A tryptophan, set in a helix among leucines, valines and a few charged side chains, marks the site on our target, a PadR N-terminal domain-containing transcription regulator from Actinomycetes. Every structure and binding effect here is a model's prediction, and none is an experimental finding.

The target: MMPIRKQSKARARQYPAGNVRHCRRVPVDSLHVKADALRGHLDALLLAVLEDCPRHGYAIIEALQVRSGGVLSLPTGTVYPALRRLERAGYVESTWSTVAGRERRTYQLTADGRKTLAAERSTWAEFITTIGAFLSPQPGH

The starting binder, a 69-residue minibinder: QRRELSPSMRNALADRVAELKLANEANPGNERPAEIIRLVAIAILILAPDSAEEFWREVRRRKRRRRAQ

The predicted pose of the binder on its target:
């Protein structure tokens, strides 16, 4: 489970602890909202591309790029820490294998990872209904 | 493990995304079309991964057709 930051609770005028005038990174909060949105999707994306087969790290990045039509080009510095986080949480596991004299880490979903992916799908099904209404084309489609 | 879009949903989304890609090319300073395209890409990967490659082929086909008109 990835905790969602309680962004509305922490900004507030709920804590006028004398640092009101201090520039408490309001622009940083805008960046955090964008980064939090990306982080919330990254875990689900990694689980989804591992659903059909185990993959080493480069293959995960490539699958995200290809299956998103080039829209999602995520750097190794973003993907590998997320894989380690998911492994520590018990959602993925990895094994070493030797291919052509080189060792490679191959990742796959655990049972808990598959359950988490199913929950993410339920959440996204609700989102797609909302997006579909907003993206409805002109009549005649 | 198979997750697919129905053909009608695939075609409707692909048409809208093709339109958004053209809008993005016409005005790159407006990030709204690109944001929506990213959300659709994420949704397809999570909900309908078995349709993902065909979806993007259809987007490219529809974009080409719209540009030629």
């Amino acid at each position: 489970m990835m905790p969602i930051r309680k962004q509305s609770k922490a900004r507030a005028r709920q804590y006028p602890a004398g640092n009101v005038r201090h520039c408490r990174r309001v622009p940083v909060d805008s960046l955090h909202v964008k980064a939090d949105a990306l982080r919330g999707h990254l875990d689900a994306l990694l689980l989804a591309v591992l659903e059909d087969c185990p993959r080493h790290g480069y293959a995960i990045i490539e699958a995200l790029q290809v299956r998103s039509g080039g829209v999602l080009s995520l750097p190794t510095g973003t993907v590998y820490p997320a894989l380690r986080r998911l492994e520590r949480a018990g959602y993925v596991e990895s094994t070493w294998s030797t291919v052509a004299g080189r060792e490679r880490r191959t990742y796959q979903l655990t049972a808990d990872g598959r359950k988490t992916l199913a929950a993410e799908r339920s959440t996204w099904a609700e989102f797609i209904t909302t997006i579909g209404a907003f993206l409805s084309p002109q009549p005649g489609h | 493990q198979r997750r697919e879009l129905s053909p009608s949903m695939r075609n409707a989304l692909a048409d809208r995304v093709a339109e958004l890609k053209l809008a993005n090319e016409a005005n790159p300073g407006n990030e709204r079309p690109a944001e929506i395209i990213r959300l659709v890409a994420i949704a397809i990967l999570i909900l309908a991964p078995d349709s993902a490659e065909e979806f993007w082929r259809e987007v490219r086909r529809r974009k080409r057709r719209r540009r030629a008109q």

That tryptophan is the target's W124. The binder's second helix lies against it and extends to the target's L45 and V71, while the third helix meets the target's R67. Each round makes changes to the binder, working from the running best.

After R3->Q and L45->I, does the binder hold the target more or less avidly? More avidly, the prediction says, and this becomes the running best. In the second helix, the binder's I45 keeps the leucine's contacts with the target's L45 and R67 and adds S68. In the opening loop, Q3 removes a positive charge from beside the target's R121. A snugger fit or less repulsion could be responsible.

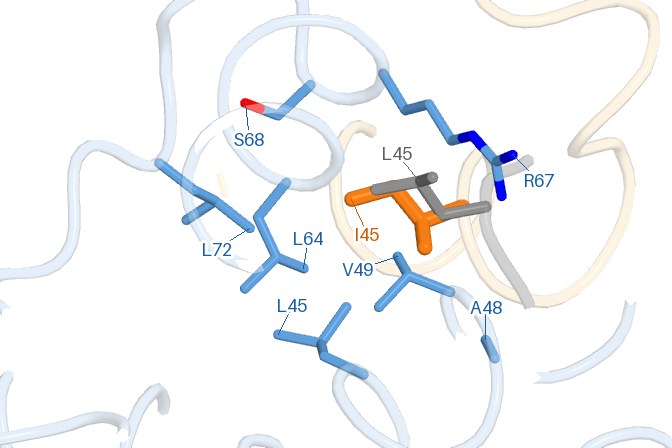
L45->I near the target's L45, R67 and S68, with the old side chain gray, the new one orange and target residues blue. Here and below, any dashes link polar atoms that lie close in one sampled model; some don't hold up in repeat predictions, and the text doesn't count them.

Would you expect M9->L and A12->R to destabilise the complex? No, predicted stability is about the same, so the running best stands. In the first helix, position 9 trades the target's G132 for I128, and position 12 goes from grazing L135 to resting on S136. These look like even exchanges.

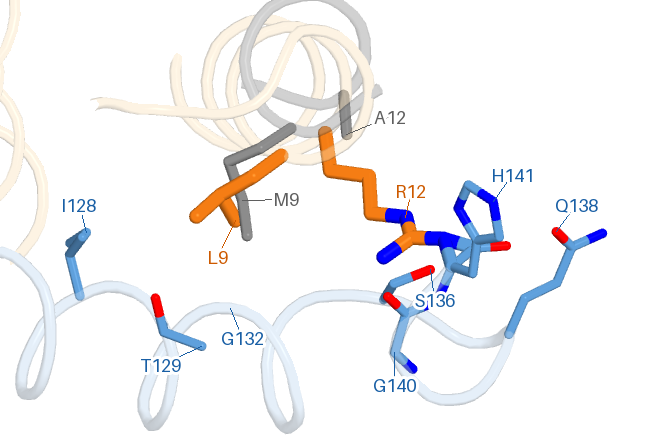
M9->L and A12->R near the target's I128, G132 and S136.

What's the verdict on S8->D and I45->W? Unfavourable, with far weaker predicted binding. Position 8 has no lasting contact either way. The tryptophan hydrogen-bonds to the backbone of the target's L45 and reaches V49, A63 and L64, but the binder's A52 and E53 lose the target's R67 and V66. Its bulk may prise the third helix away.

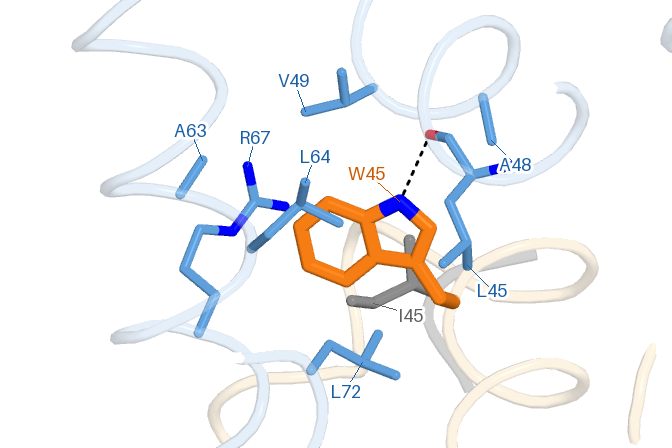
I45->W among the target's L45, V49, A63, L64 and R67.

Should a variant with R2->P and I45->L bind worse than the running best? Yes, it is predicted to. Proline gives up the loop's salt bridge to the target's E51, and the binder's D50 now sits near the target's like-charged D52. Leucine keeps the isoleucine's partners and adds the target's L64, so lost packing there is no obvious explanation.

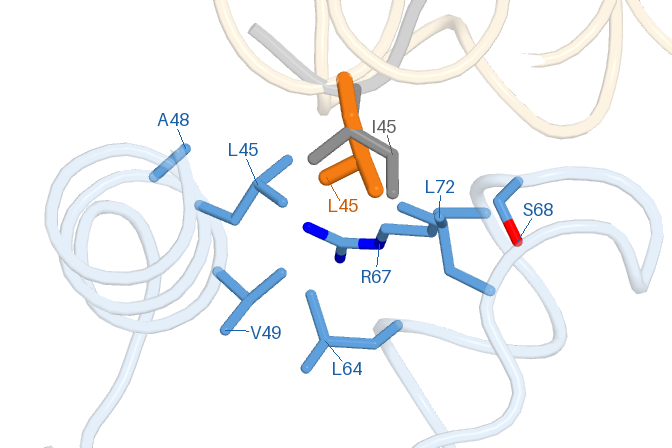
I45->L near the target's L45, L64, R67 and S68.

With I42->L and I45->L, is the target bound more or less avidly? Far less avidly, in the model. The binder's L42 still meets the target's H41, L45 and W124, while its L45 loses S68. That seems little for so large a fall; perhaps this surface suits isoleucine, which branches nearer the backbone.

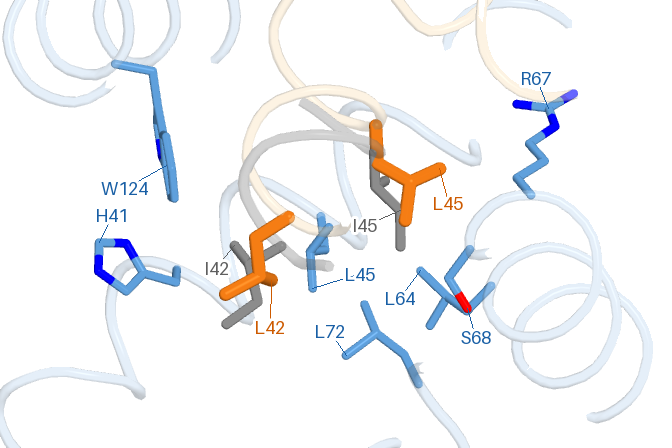
I42->L and I45->L near the target's H41, L45, S68 and W124.

Would I37->L and I46->A destabilise the complex? Yes, severely, by prediction. In the second helix, L37 only brushes the target's V71, where isoleucine sat firmly. A46 keeps the hydrogen bond to the target's R121 and the contact with W124, but no longer lies along R121. Thinner hydrophobic packing at both places is a plausible cause.

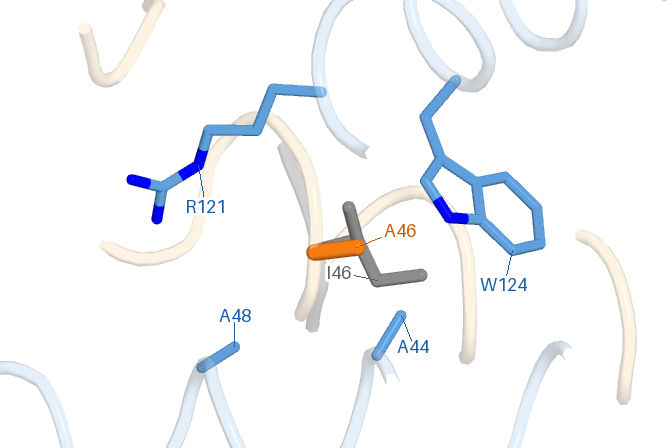
I46->A near the target's R121 and W124.

How do we judge R2->D, E31->A, I44->P and I45->Y? Very unfavourably: predicted binding is far worse, and the model cannot place the binder reliably, so there are no new contacts to read. Proline inside the second helix could break it, and tyrosine may crowd the target's L45 and R67, but the other changes cannot be cleared.

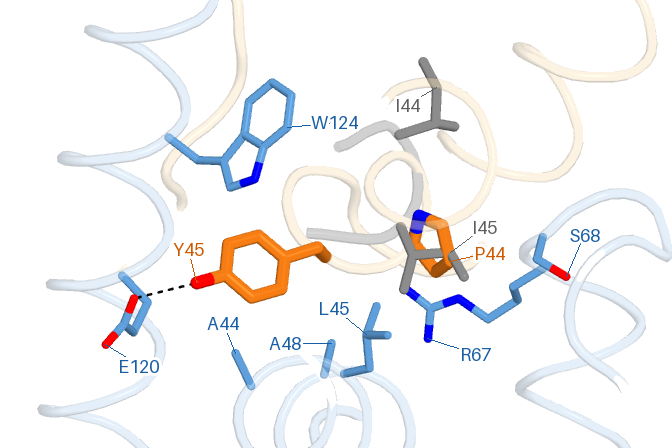
I44->P and I45->Y near the target's L45, R67 and S68.

Should the L5->A and P49->T variant bind worse than the running best? Yes, its computed binding is weaker. Shortening the loop's L5 removes its hydrophobic contact with the target's I128. T49 sits closer against the target's R67, but replaces a proline that may help start the third helix.

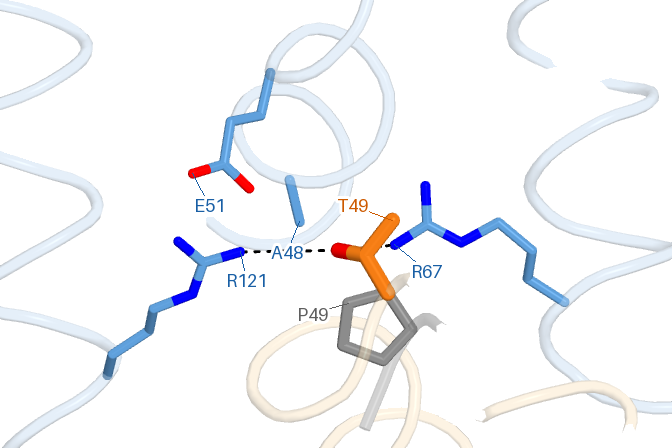
P49->T near the target's R67 and R121.

After R2->M and R38->E, is binding more or less avid? Apparently neither; the prediction hardly moves, and the running best stays. M2 loses the salt bridge to the target's E51 but still leans on R121. In the second helix, E38 settles against the target's K34 and V71, which arginine only skimmed. Either the salt bridge matters little or the changes offset each other.

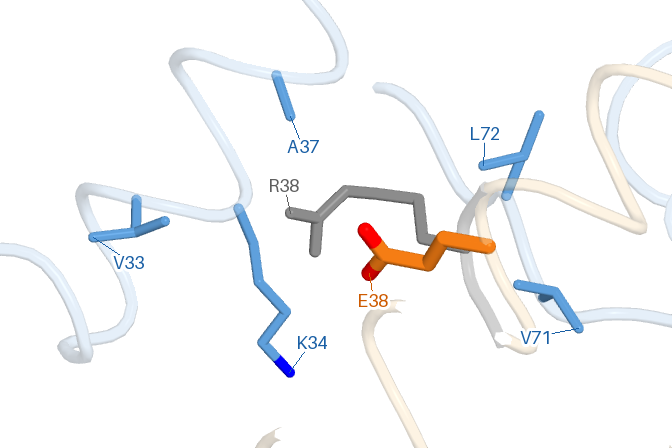
R38->E near the target's K34 and V71.

Would you expect R38->F and W56->F to destabilise the complex? Yes, the model has it greatly destabilised. F38 finds hydrophobic company in the target's V33, L38, V71 and L72. In the third helix, however, F56 lacks the ring NH that let tryptophan hydrogen-bond to the backbone of the target's R67, and it loses G69 too. That lost anchor is a likely culprit.

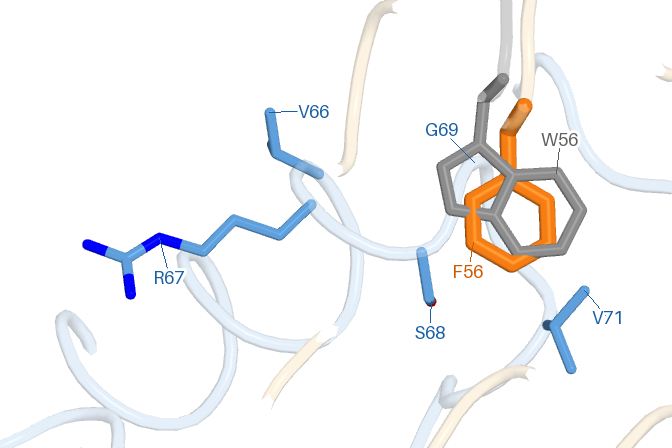
W56->F near the target's R67, S68, G69 and V71.

What's the verdict on I46->P and A52->E? Unfavourable, with much weaker predicted binding, although E52 in the third helix gains a salt bridge to the target's R67. Like alanine earlier, P46 keeps the hydrogen bond to the target's R121 but loses the packing against it, and the binder's L47 lets go of R121 too. Proline may also distort the helix.

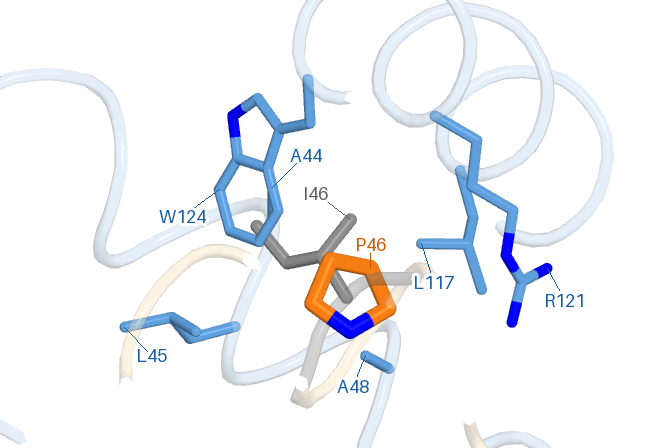
I46->P near the target's R121 and W124.

Should a binder with I37->G, A43->I, L47->S and A52->L do worse than the running best? Yes, binding is predicted to weaken. The binder shifts on the target: positions 43 and 47 leave the target's W124 and I128, G37 only grazes V71, and L52 stays on R67. The second helix seems to have lost its seat, though no single change can be blamed.

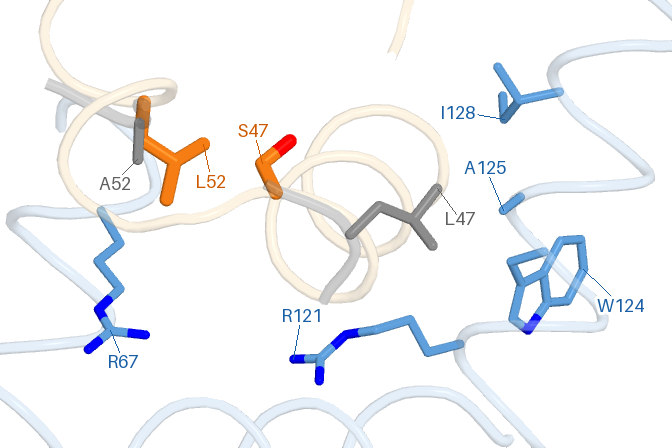
L47->S and A52->L near the target's R67, W124 and I128.

After Q3->K, A12->R, A43->G and L47->A, is the target held more or less avidly? More avidly, the model suggests, and all these changes pass into a new running best. K3 forms a salt bridge with the target's E51 and lies along R121 despite their like charges, while R12 just reaches S136. G43 and A47 touch less than their predecessors, yet the binder's I46 gains the target's A44, L45 and E120. Smaller neighbours may let it settle deeper.

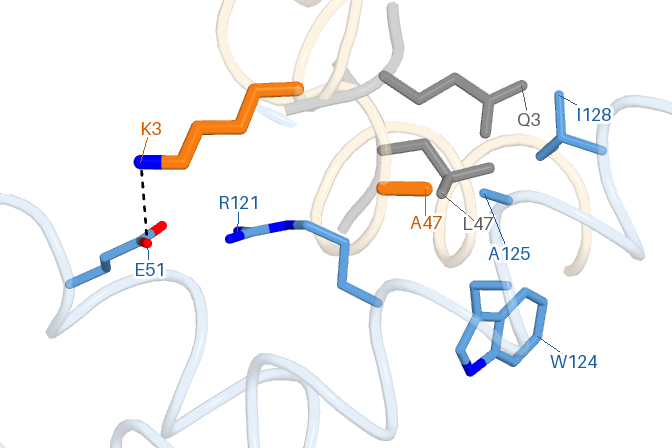
Q3->K and L47->A near the target's E51, R121, W124 and A125.

Would R2->K, L5->D, R38->Q and I42->H destabilise the complex? Yes, predicted stability drops sharply. Positions 2 and 5 lose their faint contacts, and the binder's K3 loses the target's E51 and R121. Q38 stays on the target's V71. H42 trades the target's L38 for L72 and puts a polar ring against L45 and W124, probably a poor match for such greasy neighbours.

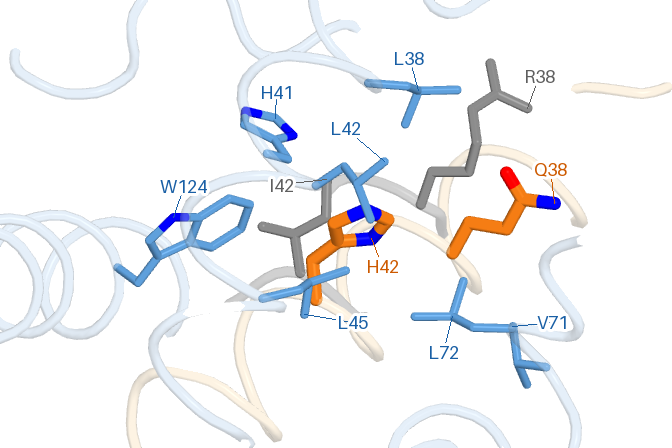
R38->Q and I42->H near the target's H41, L45, V71 and W124.

How do L13->K, I36->T, I42->V and A47->V fare? Far worse in predicted binding, with no trustworthy placement of the binder. Lysine and threonine bring polarity to positions that faced the target's G132, I131 and L135. Beside the target's W124, valine shrinks position 42 and enlarges 47. Any of these could contribute.

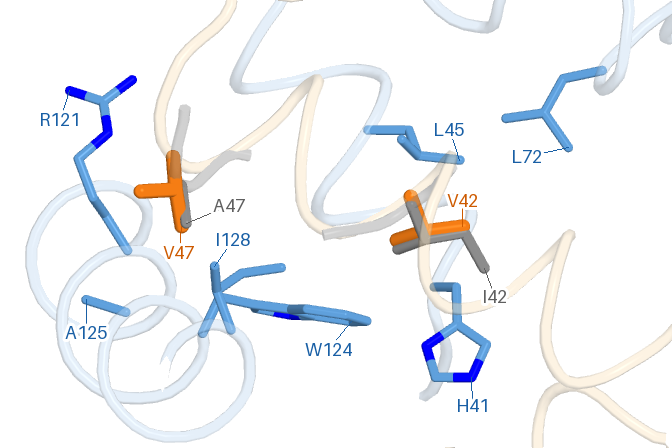
I42->V and A47->V near the target's L45, W124 and A125.

Should the I36->W and A41->Y variant bind worse than the running best? Yes, far worse, as modelled. W36 gains a firm contact with the target's F127 and L135, and Y41 swaps S68 for L31. But the binder's I37 and W56 both lose the target's V71, suggesting that the large rings displace existing packing.

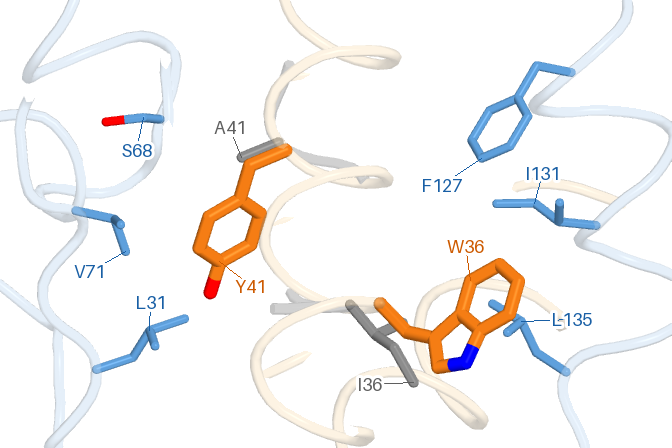
I36->W and A41->Y near the target's L31, V71, F127 and L135.

After K3->D and R12->Q, is binding more or less avid? Neither, by prediction, and the running best is kept. D3 loses the target's E51 and R121, while Q12 brushes S136 as arginine did. The binder shifts and its R2 takes over the salt bridge to E51, which may compensate.

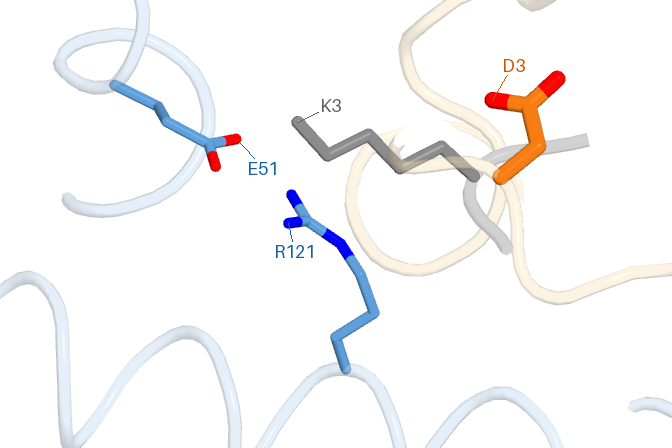
K3->D near the target's E51 and R121.

The best design overall is therefore the one from round 13, predicted to bind far better than the start, with a confidently modelled interface. Relative to the start it carries R3->K, A12->R, A43->G, L45->I and L47->A.

Its sequence: QRKELSPSMRNRLADRVAELKLANEANPGNERPAEIIRLVAIGIIIAAPDSAEEFWREVRRRKRRRRAQ

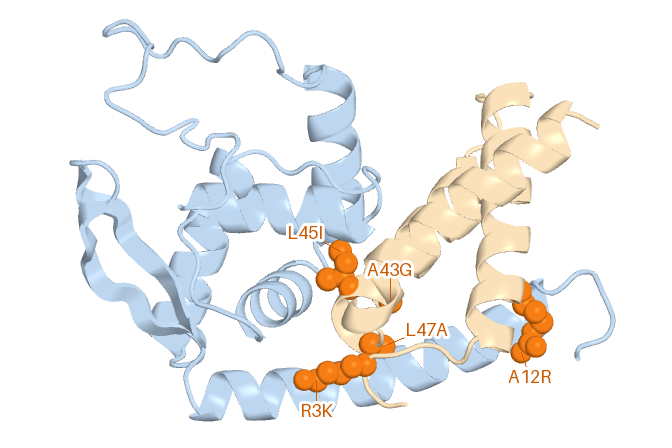
The whole final complex, with the target pale blue, the binder pale orange and side chains that differ from the start as orange spheres.

So what does this target want? Changes always came in groups, so the lessons for individual positions are inferences. The predictions favour a second helix with isoleucines at 42, 45 and 46, covering the target's H41, L45, R67, R121 and W124, and another at 37 against V71. They favour small side chains at binder positions 41, 43 and 47, and tryptophan at 56 to hydrogen-bond with the backbone of the target's R67.

A basic residue at binder position 2 or 3 can pair with the target's E51, though that bridge looks negotiable, and positions 9 and 12 seem tolerant. The predictions argue against proline within the second helix, a polar residue at 42, shrinking 46, and large rings at 36, 41 or 45, even when those rings make new contacts of their own.